Side-chain replacements in a nanobody against peptidase M15A

The target was peptidase M15A from Burkholderiales.

Target sequence: MPESPPPDIQLAPHFRLSELVISPSGERAGLRNEPQATQVRNLRRTAQWLETLRGALGCPITVLSGYRSPAVNKLVGGSNQSAHLRGLAADFIAPAFGSPRAVCERVLSLGLSFDKLMFDQLIYEGSWVHVGLAEVGAPMRNQVLTAVFAKGVPTQYRAGLV

Starting nanobody, numbered sequentially along the chain: QLQLVESGGGLVQAGGSLRLSCTASGFTLRMGWFRQGPGKEREFVASIDVIVGSTNYADSVKGRFTISRDNAKNTLYLQMNSLKSEDTAVYYCAAVTRPNDVANLEDYEDIFWGKGTRVTVSS

Computed backbone of the complex, before any changes:
């Protein structure tokens, strides 16, 4: 008989753990992508951040990537310093609201005006948005970057939303 | 697991046209076409960003090939015009479903591949 799947954990009203650990590439490669308790606690903070944004956007957010195990992170070309390794980052889109750029603009207005949606790192990635949070107790950098893609070169990052 | 099913390959005379199709069974973030000619390595042909619709083409096919997508049918197309003998290859549909920290589709390690469809361009 097949084993029952472990229960899915509700991290926030509209975000379950399964959504923040999804990795089709890792699954195809036979890699496990299971966070430990520390990363799950961090994912709760990340999910609550997404929940606050979801409320402000008035529409669903689709998470494309959340926690990455070291093996999954390597598979997708991630930095060994990636906040995804700690459960402190998410890549996402909100198609019913608008483009990834429009989402970034909304996040900036919320974070800069009233400290309602603070972040350590916000990256406009062209086809998705990346958010990173700082560790509990550490200051948020409020870093805003734009990924610049060019043929034949590694992805570069420019300061600001450009 | 994502499945990609290509169709539309065949034999065509130089100067002719073909349209390739690829149907995806699930969500895709970027899609594209690669090809492998006889005795050659697989090479990039064209890509499309599913979210924003931007396209990219290899220099060898610019102006002759057009990549497009029908979102309702989850189907990718490659319209190939003015075909040349050097376009003879097995054409592979490619897709990625999640973000990767590399810039170009051809640099992804986690590409989902179709089985390929053969295109033969005769003189």
């Amino acid at each position: 008989m097949p084993e029952s799947p472990p229960p899915d954990i509700q991290l926030a009203p509209h975000f379950r753990l399964s959504e923040l650990v999804i990795s089709p590439s890792g699954e195809r490669a036979g890699l496990r992508n299971e966070p430990q308790a520390t990363q799950v606690r961090n994912l709760r903070r990340t999910a609550q951040w997404l929940e606050t944004l979801r409320g402000a956007l008035g529409c669903p957010i689709t998470v494309l990537s959340g926690y990455r195990s070291p093996a999954v992170n390597k598979l997708v070309g991630g930095s060994n310093q990636s906040a995804h390794l700690r459960g402190l980052a998410a890549d996402f889109i909100a198609p019913a609201f608008g483009s990834p750029r429009a989402v970034c603009e909304r996040v900036l207005s919320l974070g800069l005006s009233f400290d309602k949606l603070m972040f350590d790192q916000l990256i406009y990635e062209g086809s998705w948005v990346h958010v990173g949070l700082a560790e509990v107790g550490a200051p948020m950098r409020n870093q805003v970057l734009t990924a610049v893609f060019a043929k034949g070169v590694p992805t570069q990052y420019r300061a600001g939303l450009v | 697991q994502l499945q990609l099913v290509e169709s539309g390959g065949g034999l065509v005379q130089a100067g002719g046209s073909l349209r390739l199709s690829c149907t995806a069974s699930g969500f895709t973030l970027r899609m594209g076409w690669f090809r492998q000619g006889p005795g050659k390595e697989r090479e990039f042909v064209a890509s499309i960003d599913v979210i924003v619709g931007s396209t990219n083409y290899a220099d060898s096919v610019k102006g002759r090939f057009t990549i497009s997508r029908d979102n309702a049918k989850n189907t990718l197309y490659l319209q190939m015009n003015s075909l040349k003998s050097e376009d003879t290859a097995v054409y592979y549909c490619a897709a990625v479903t999640r973000p990767n920290d590399v810039a170009n589709l051809e640099d992804y390690e986690d590409i989902f591949w179709g089985k390929g469809t053969r295109v033969t361009v005769s003189s």

All structures and outcomes described here were predicted by computer, and none was tested experimentally.

1. The replacement R98V in the nanobody made the modelled interface deteriorate. In the starting design, R98 lay against target P24 and L64 and donated a hydrogen bond to the L64 backbone. Valine is much shorter and has no side-chain donor, so it probably could not maintain this arrangement. The variant could not be placed reliably on the target, and the starting design remained the parent sequence.

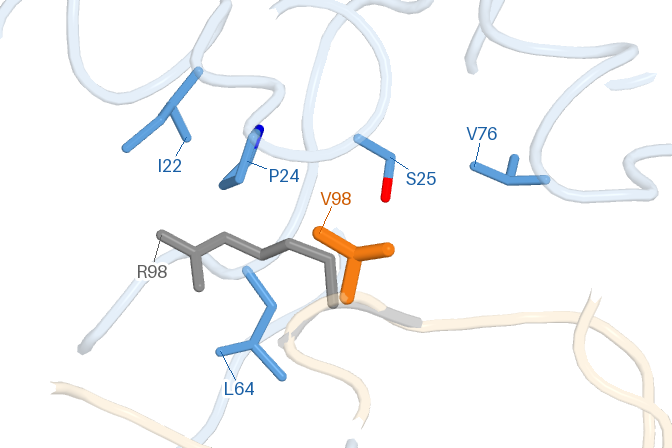
R98V beside target P24, S25 and L64, with the old side chain in gray, the new one in orange and target residues in blue. These views use one predicted model apiece and draw its polar contacts as dashes; some don't hold up in repeat predictions, and the text doesn't count them.

2. With P99G, the modelled interface deteriorated sharply. The binder's proline had nestled among target L64, D91 and W128, whereas the glycine variant had no dependable binding geometry. Glycine removes both the nonpolar ring and its restraint on the backbone, and either loss may have mattered. P99 was retained.

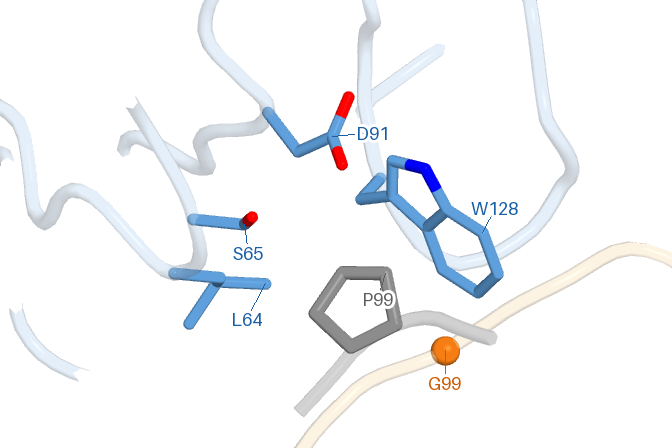
P99G, overlaid on the parent's pose, among target L64, S65, D91 and W128.

3. Combining R98V with N100F caused a large deterioration of the modelled interface. In the parent sequence, R98 met target P24 and L64 while N100 rested on target V76, but no convincing complex emerged for the variant, which was set aside. The decline exceeded that of R98V alone, suggesting that the bulky phenyl ring added a penalty, at least alongside the valine.

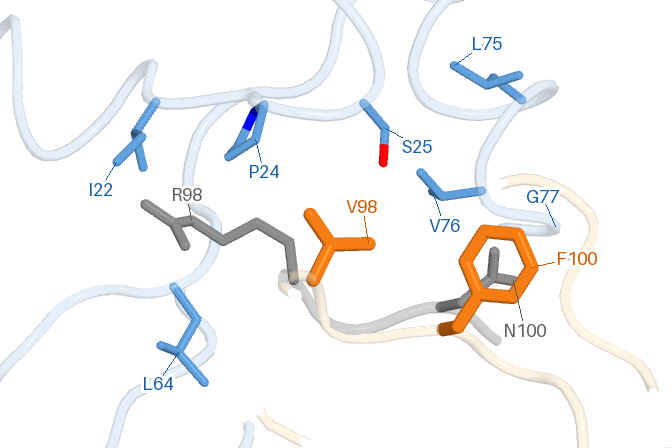
R98V and N100F near target P24, L64, L75 and V76.

4. The variant carrying N100W and I111Q also had a modelled interface that deteriorated greatly. N100 had touched target V76, and the backbone of I111 had formed a hydrogen bond with target R28. The variant's position was too uncertain for new contacts to be assigned. Together with the preceding variant, this hinted that large aromatic groups fit poorly at binder position 100, although I111Q could also have been responsible. Neither replacement was kept.

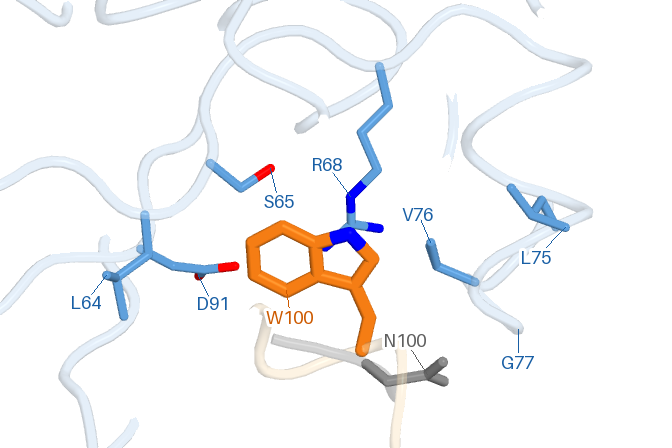
N100W with target L64, R68, V76 and D91.

5. D101Y improved the modelled interface. The aspartate had formed a salt bridge with target R68, lain along G77 and G78, and shared a main-chain hydrogen bond with V76. Tyrosine preserved the contacts with that loop, hydrogen-bonded to target R68 and D91, and reached target W128. A ring with a polar tip apparently suited this mixed polar and aromatic site better than a short, charged group. The variant became the parent sequence.

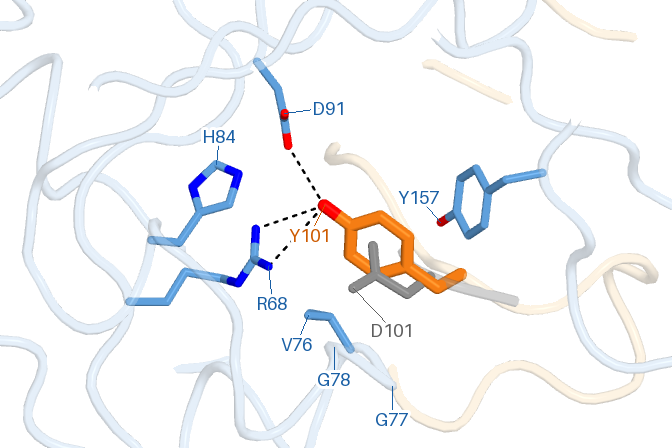
D101Y among target R68, V76, G77, G78 and D91.

6. On reversal of a charge by R98E, the modelled interface improved. Arginine had contacted target I22, P24 and L64. Glutamate stayed against P24, gained contact with S23, S25 and V76, and formed hydrogen bonds to the serines and to the S25 backbone. Target P24 and S25 lie at the start of a helix, where exposed amide groups and nearby hydroxyls can accommodate a carboxylate, which may explain why glutamate helped where valine had not. Nearby, binder T97 gained contact with target P24 and binder P99 with target S65, while N100 and Y101 lost their links to target V76. R98E was carried forward.

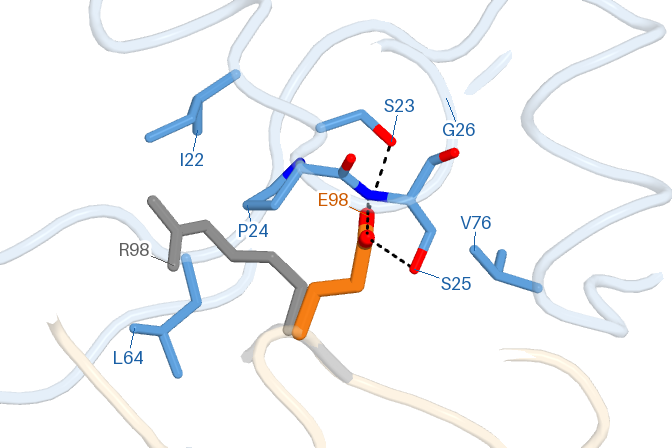
R98E beside target S23, P24, S25, L64 and V76.

7. A marked deterioration of the modelled interface followed T97W. Tryptophan leaned on target P24 just as threonine had, so the added bulk brought no new partner, and binder Q1 lost contact with target R28. The indole may have crowded the base of the binding loop, although the contacts alone did not account for so large an effect. Threonine stayed.

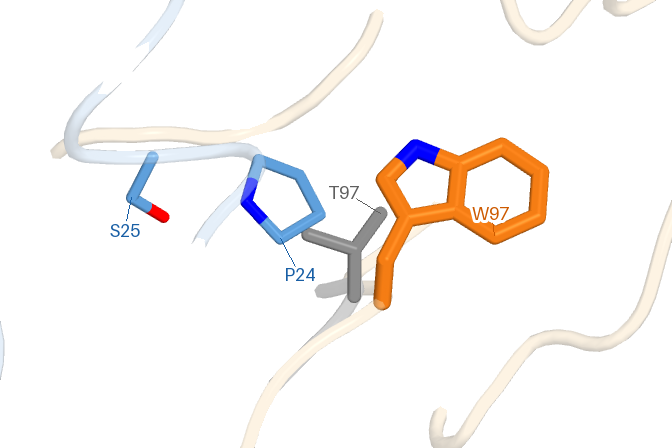
T97W next to target P24 and S25.

8. F112Y left the modelled interface essentially level with that of the parent sequence. Phenylalanine had touched target P24 and R28, whereas tyrosine kept only R28. Binder Q1 and D110 made additional contacts with that arginine and N100 returned to target V76, but T97 parted from target P24 and E98 fitted less closely against target S25 and V76. Gains and losses seemed to cancel, and the replacement was not adopted.

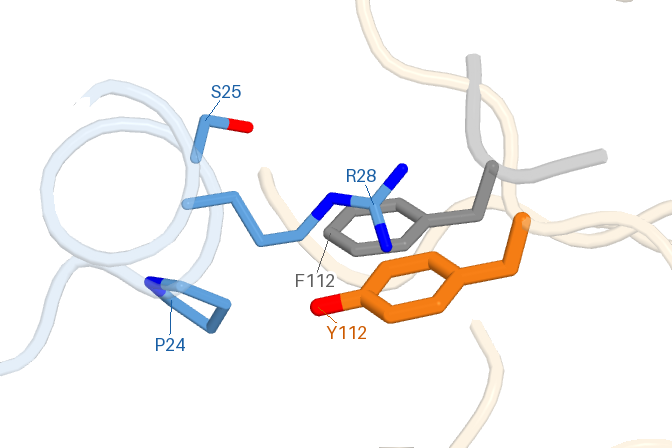
F112Y with target P24, S25 and R28.

9. When Y101F removed the tyrosine hydroxyl, the modelled interface deteriorated. The ring still lay over target G77 and G78, but the hydrogen bond to target R68 disappeared, as did one from the residue's backbone to target T155. Aspartate and tyrosine had each offered R68 an oxygen, which phenylalanine cannot do. The advantage of tyrosine therefore appeared to depend at least partly on its hydroxyl, and Y101 was retained.

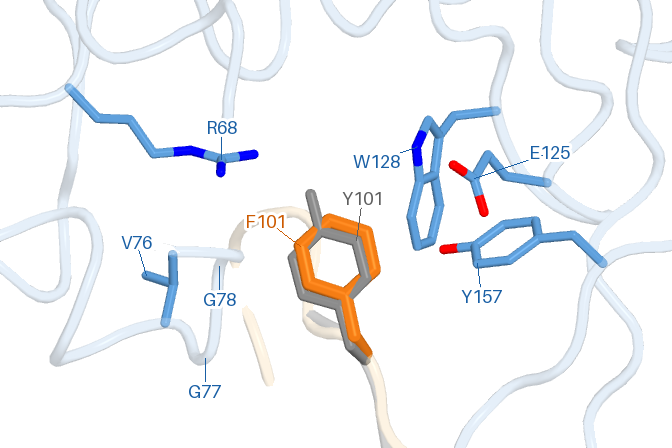
Y101F among target R68, G77, G78 and W128.

10. The paired replacements I51L and T97V made the modelled interface deteriorate severely. Leucine kept the contacts of I51 with target I93 and P100 but exchanged S127 for P95. Valine, like threonine, touched target P24, and binder Y101 recovered its main-chain bond to target V76. These modest shifts did not explain the size of the decline. Altered branching at position 51 or the missing hydroxyl at 97 could have contributed, but their effects were not separated, and both replacements were dropped.

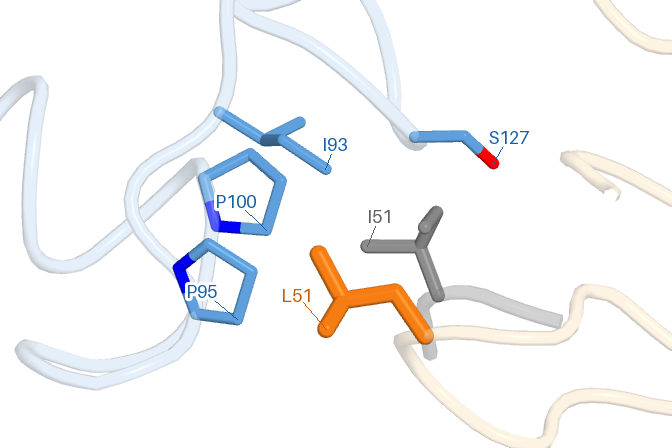
I51L beside target I93, P95, P100 and S127.

11. With V52G and Y108L together, the modelled interface again deteriorated steeply. V52 had only grazed target P100, G126 and S127, and Y108 had brushed target S25 and V76. Neither new residue maintained contact with the target. Binder Y101 and A103 gained some interactions, while Q1, T97 and E98 lost contacts along the target helix bearing P24, S25 and R28. One or both of the original side chains may have supported the shape of the binding loops. The parent sequence was unchanged.

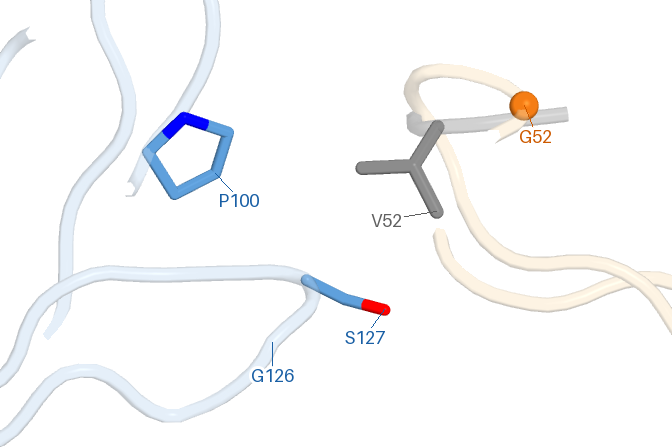
V52G near target P100, G126 and S127.

12. The modelled interface improved with E109V. Glutamate had found no lasting partner on the target, whereas valine settled against target L75. Pairing these aliphatic side chains plausibly extended the hydrophobic part of the interface, and removing a charge from an acidic stretch of the binder may also have helped. The gain came despite looser contact of binder T97, E98 and F112 with the target's P24 and S25 segment. This variant became the parent sequence.

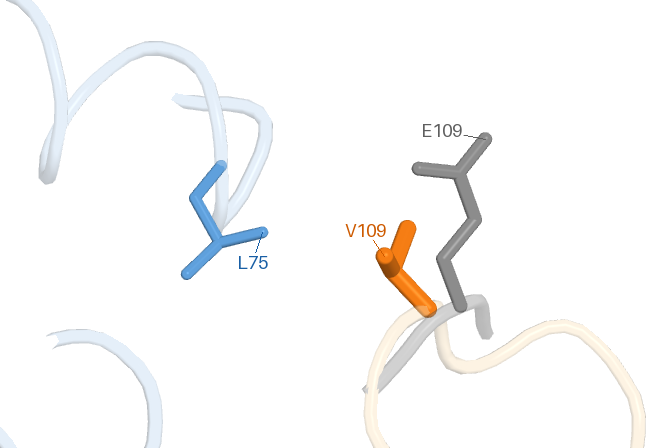
E109V next to target L75.

13. N104G combined with F112Y produced no appreciable change in the quality of the modelled interface. Glycine gave up the marginal contact of N104 with target K151, which the neighbouring binder residue A103 now touched. Tyrosine at position 112 rested on target R28 as phenylalanine had, in keeping with its earlier neutral result. The pair was not carried forward.

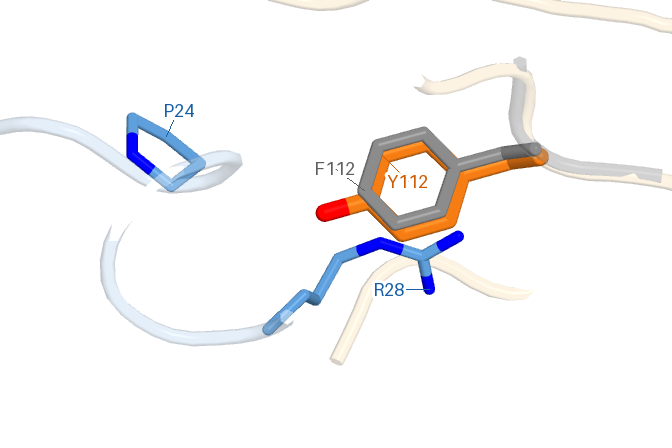
F112Y beside target P24 and R28.

14. Introducing P99L and A103E led to a pronounced deterioration of the modelled interface. P99 had fitted against target L64, S65, D91 and W128, and A103 against target F149 and A150. The variant yielded no trustworthy arrangement of the two proteins and was discarded. Loss of the proline was a plausible cause, given the result of P99G, but placing a carboxylate beside a nonpolar patch could also have been costly.

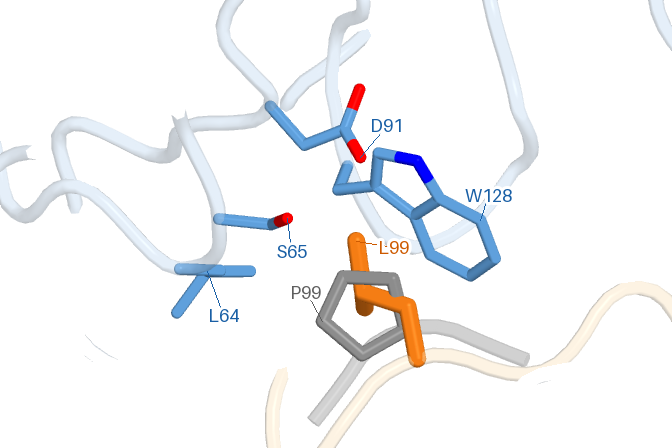
P99L among target L64, S65, D91 and W128.

15. Made alone, N104G caused the modelled interface to deteriorate. As before, the faint contact of N104 with target K151 vanished and binder A103 met the lysine. Glycine may have made the loop too flexible, but the contacts did not reveal why the same replacement had been tolerated alongside F112Y. Asparagine was kept.

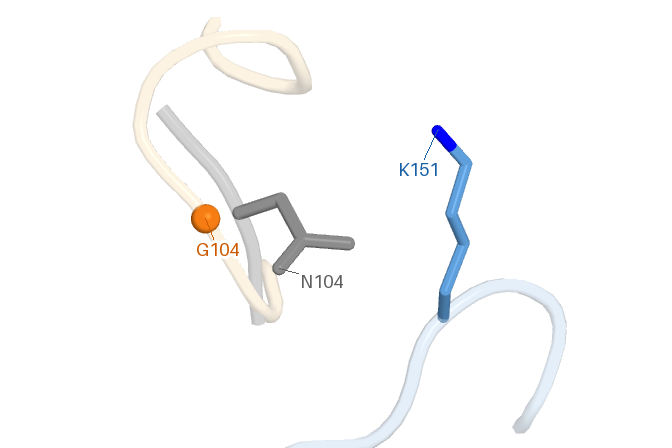
N104G near target K151.

16. N100Q and F112Q together improved the modelled interface. The partners stayed the same, with Q100 against target V76 and Q112 against target R28, and the hydrogen bond that N100 made to the V76 backbone in the parent sequence was lost. The contacts thus offered no clear explanation. A slightly longer amide may have fitted V76 better, or a polar neighbour may have suited the arginine, but neither replacement could be credited separately. Both were kept.

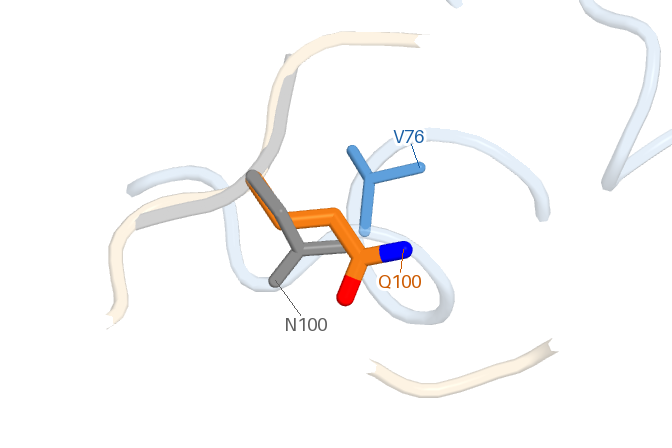
N100Q beside target V76.

The best design of the series was this last variant, which carried R98E, N100Q, D101Y, E109V and F112Q. Its modelled interface was greatly improved over that of the starting nanobody and was predicted with confidence.

Final sequence: QLQLVESGGGLVQAGGSLRLSCTASGFTLRMGWFRQGPGKEREFVASIDVIVGSTNYADSVKGRFTISRDNAKNTLYLQMNSLKSEDTAVYYCAAVTEPQYVANLEDYVDIQWGKGTRVTVSS

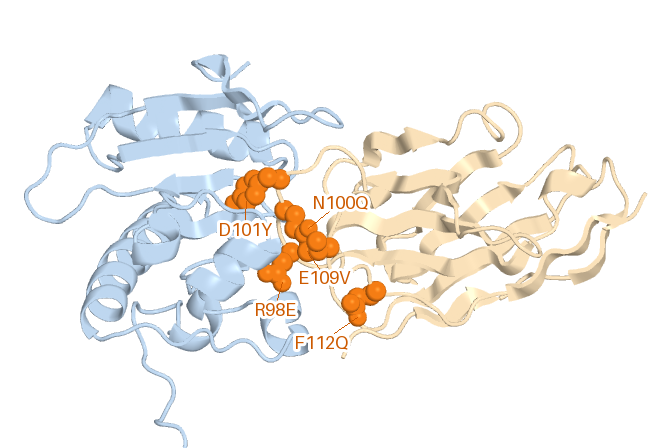
The whole final complex, with the target in pale blue, the binder in pale orange and the side chains that differ from the start as orange spheres.

Against this target, the predictions favored an interface built around binder positions 98 to 101. Position 98 was best served by glutamate, which accepted hydrogen bonds from target S23 and S25, and position 99 by proline, seated against target L64, D91 and W128. An amide side chain suited position 100, beside target V76. At 101 the preference was for tyrosine, with its ring over target G77 and G78 and its hydroxyl available to R68.

Around this core, the predictions favored valine at 109 against target L75, while position 112 tolerated an aromatic ring or, together with Q100, glutamine. The final model also placed binder I51 against target I93 and P100, and binder A103 against target F149. Binder D107 and D110, which were never varied, formed salt bridges with target K151 and R28, respectively.

The predictions argued against tryptophan at 97, valine at 98, glycine at 99, phenylalanine at 101 and, as a lone replacement, glycine at 104. Large aromatic groups at 100, leucine at 99 and glutamate at 103 were disfavored only in combinations, so the case against each was less certain. The same caution applied to I51L with T97V and to V52G with Y108L, pairs best avoided even though the first was chemically conservative and the second lay at the fringe of the modelled interface.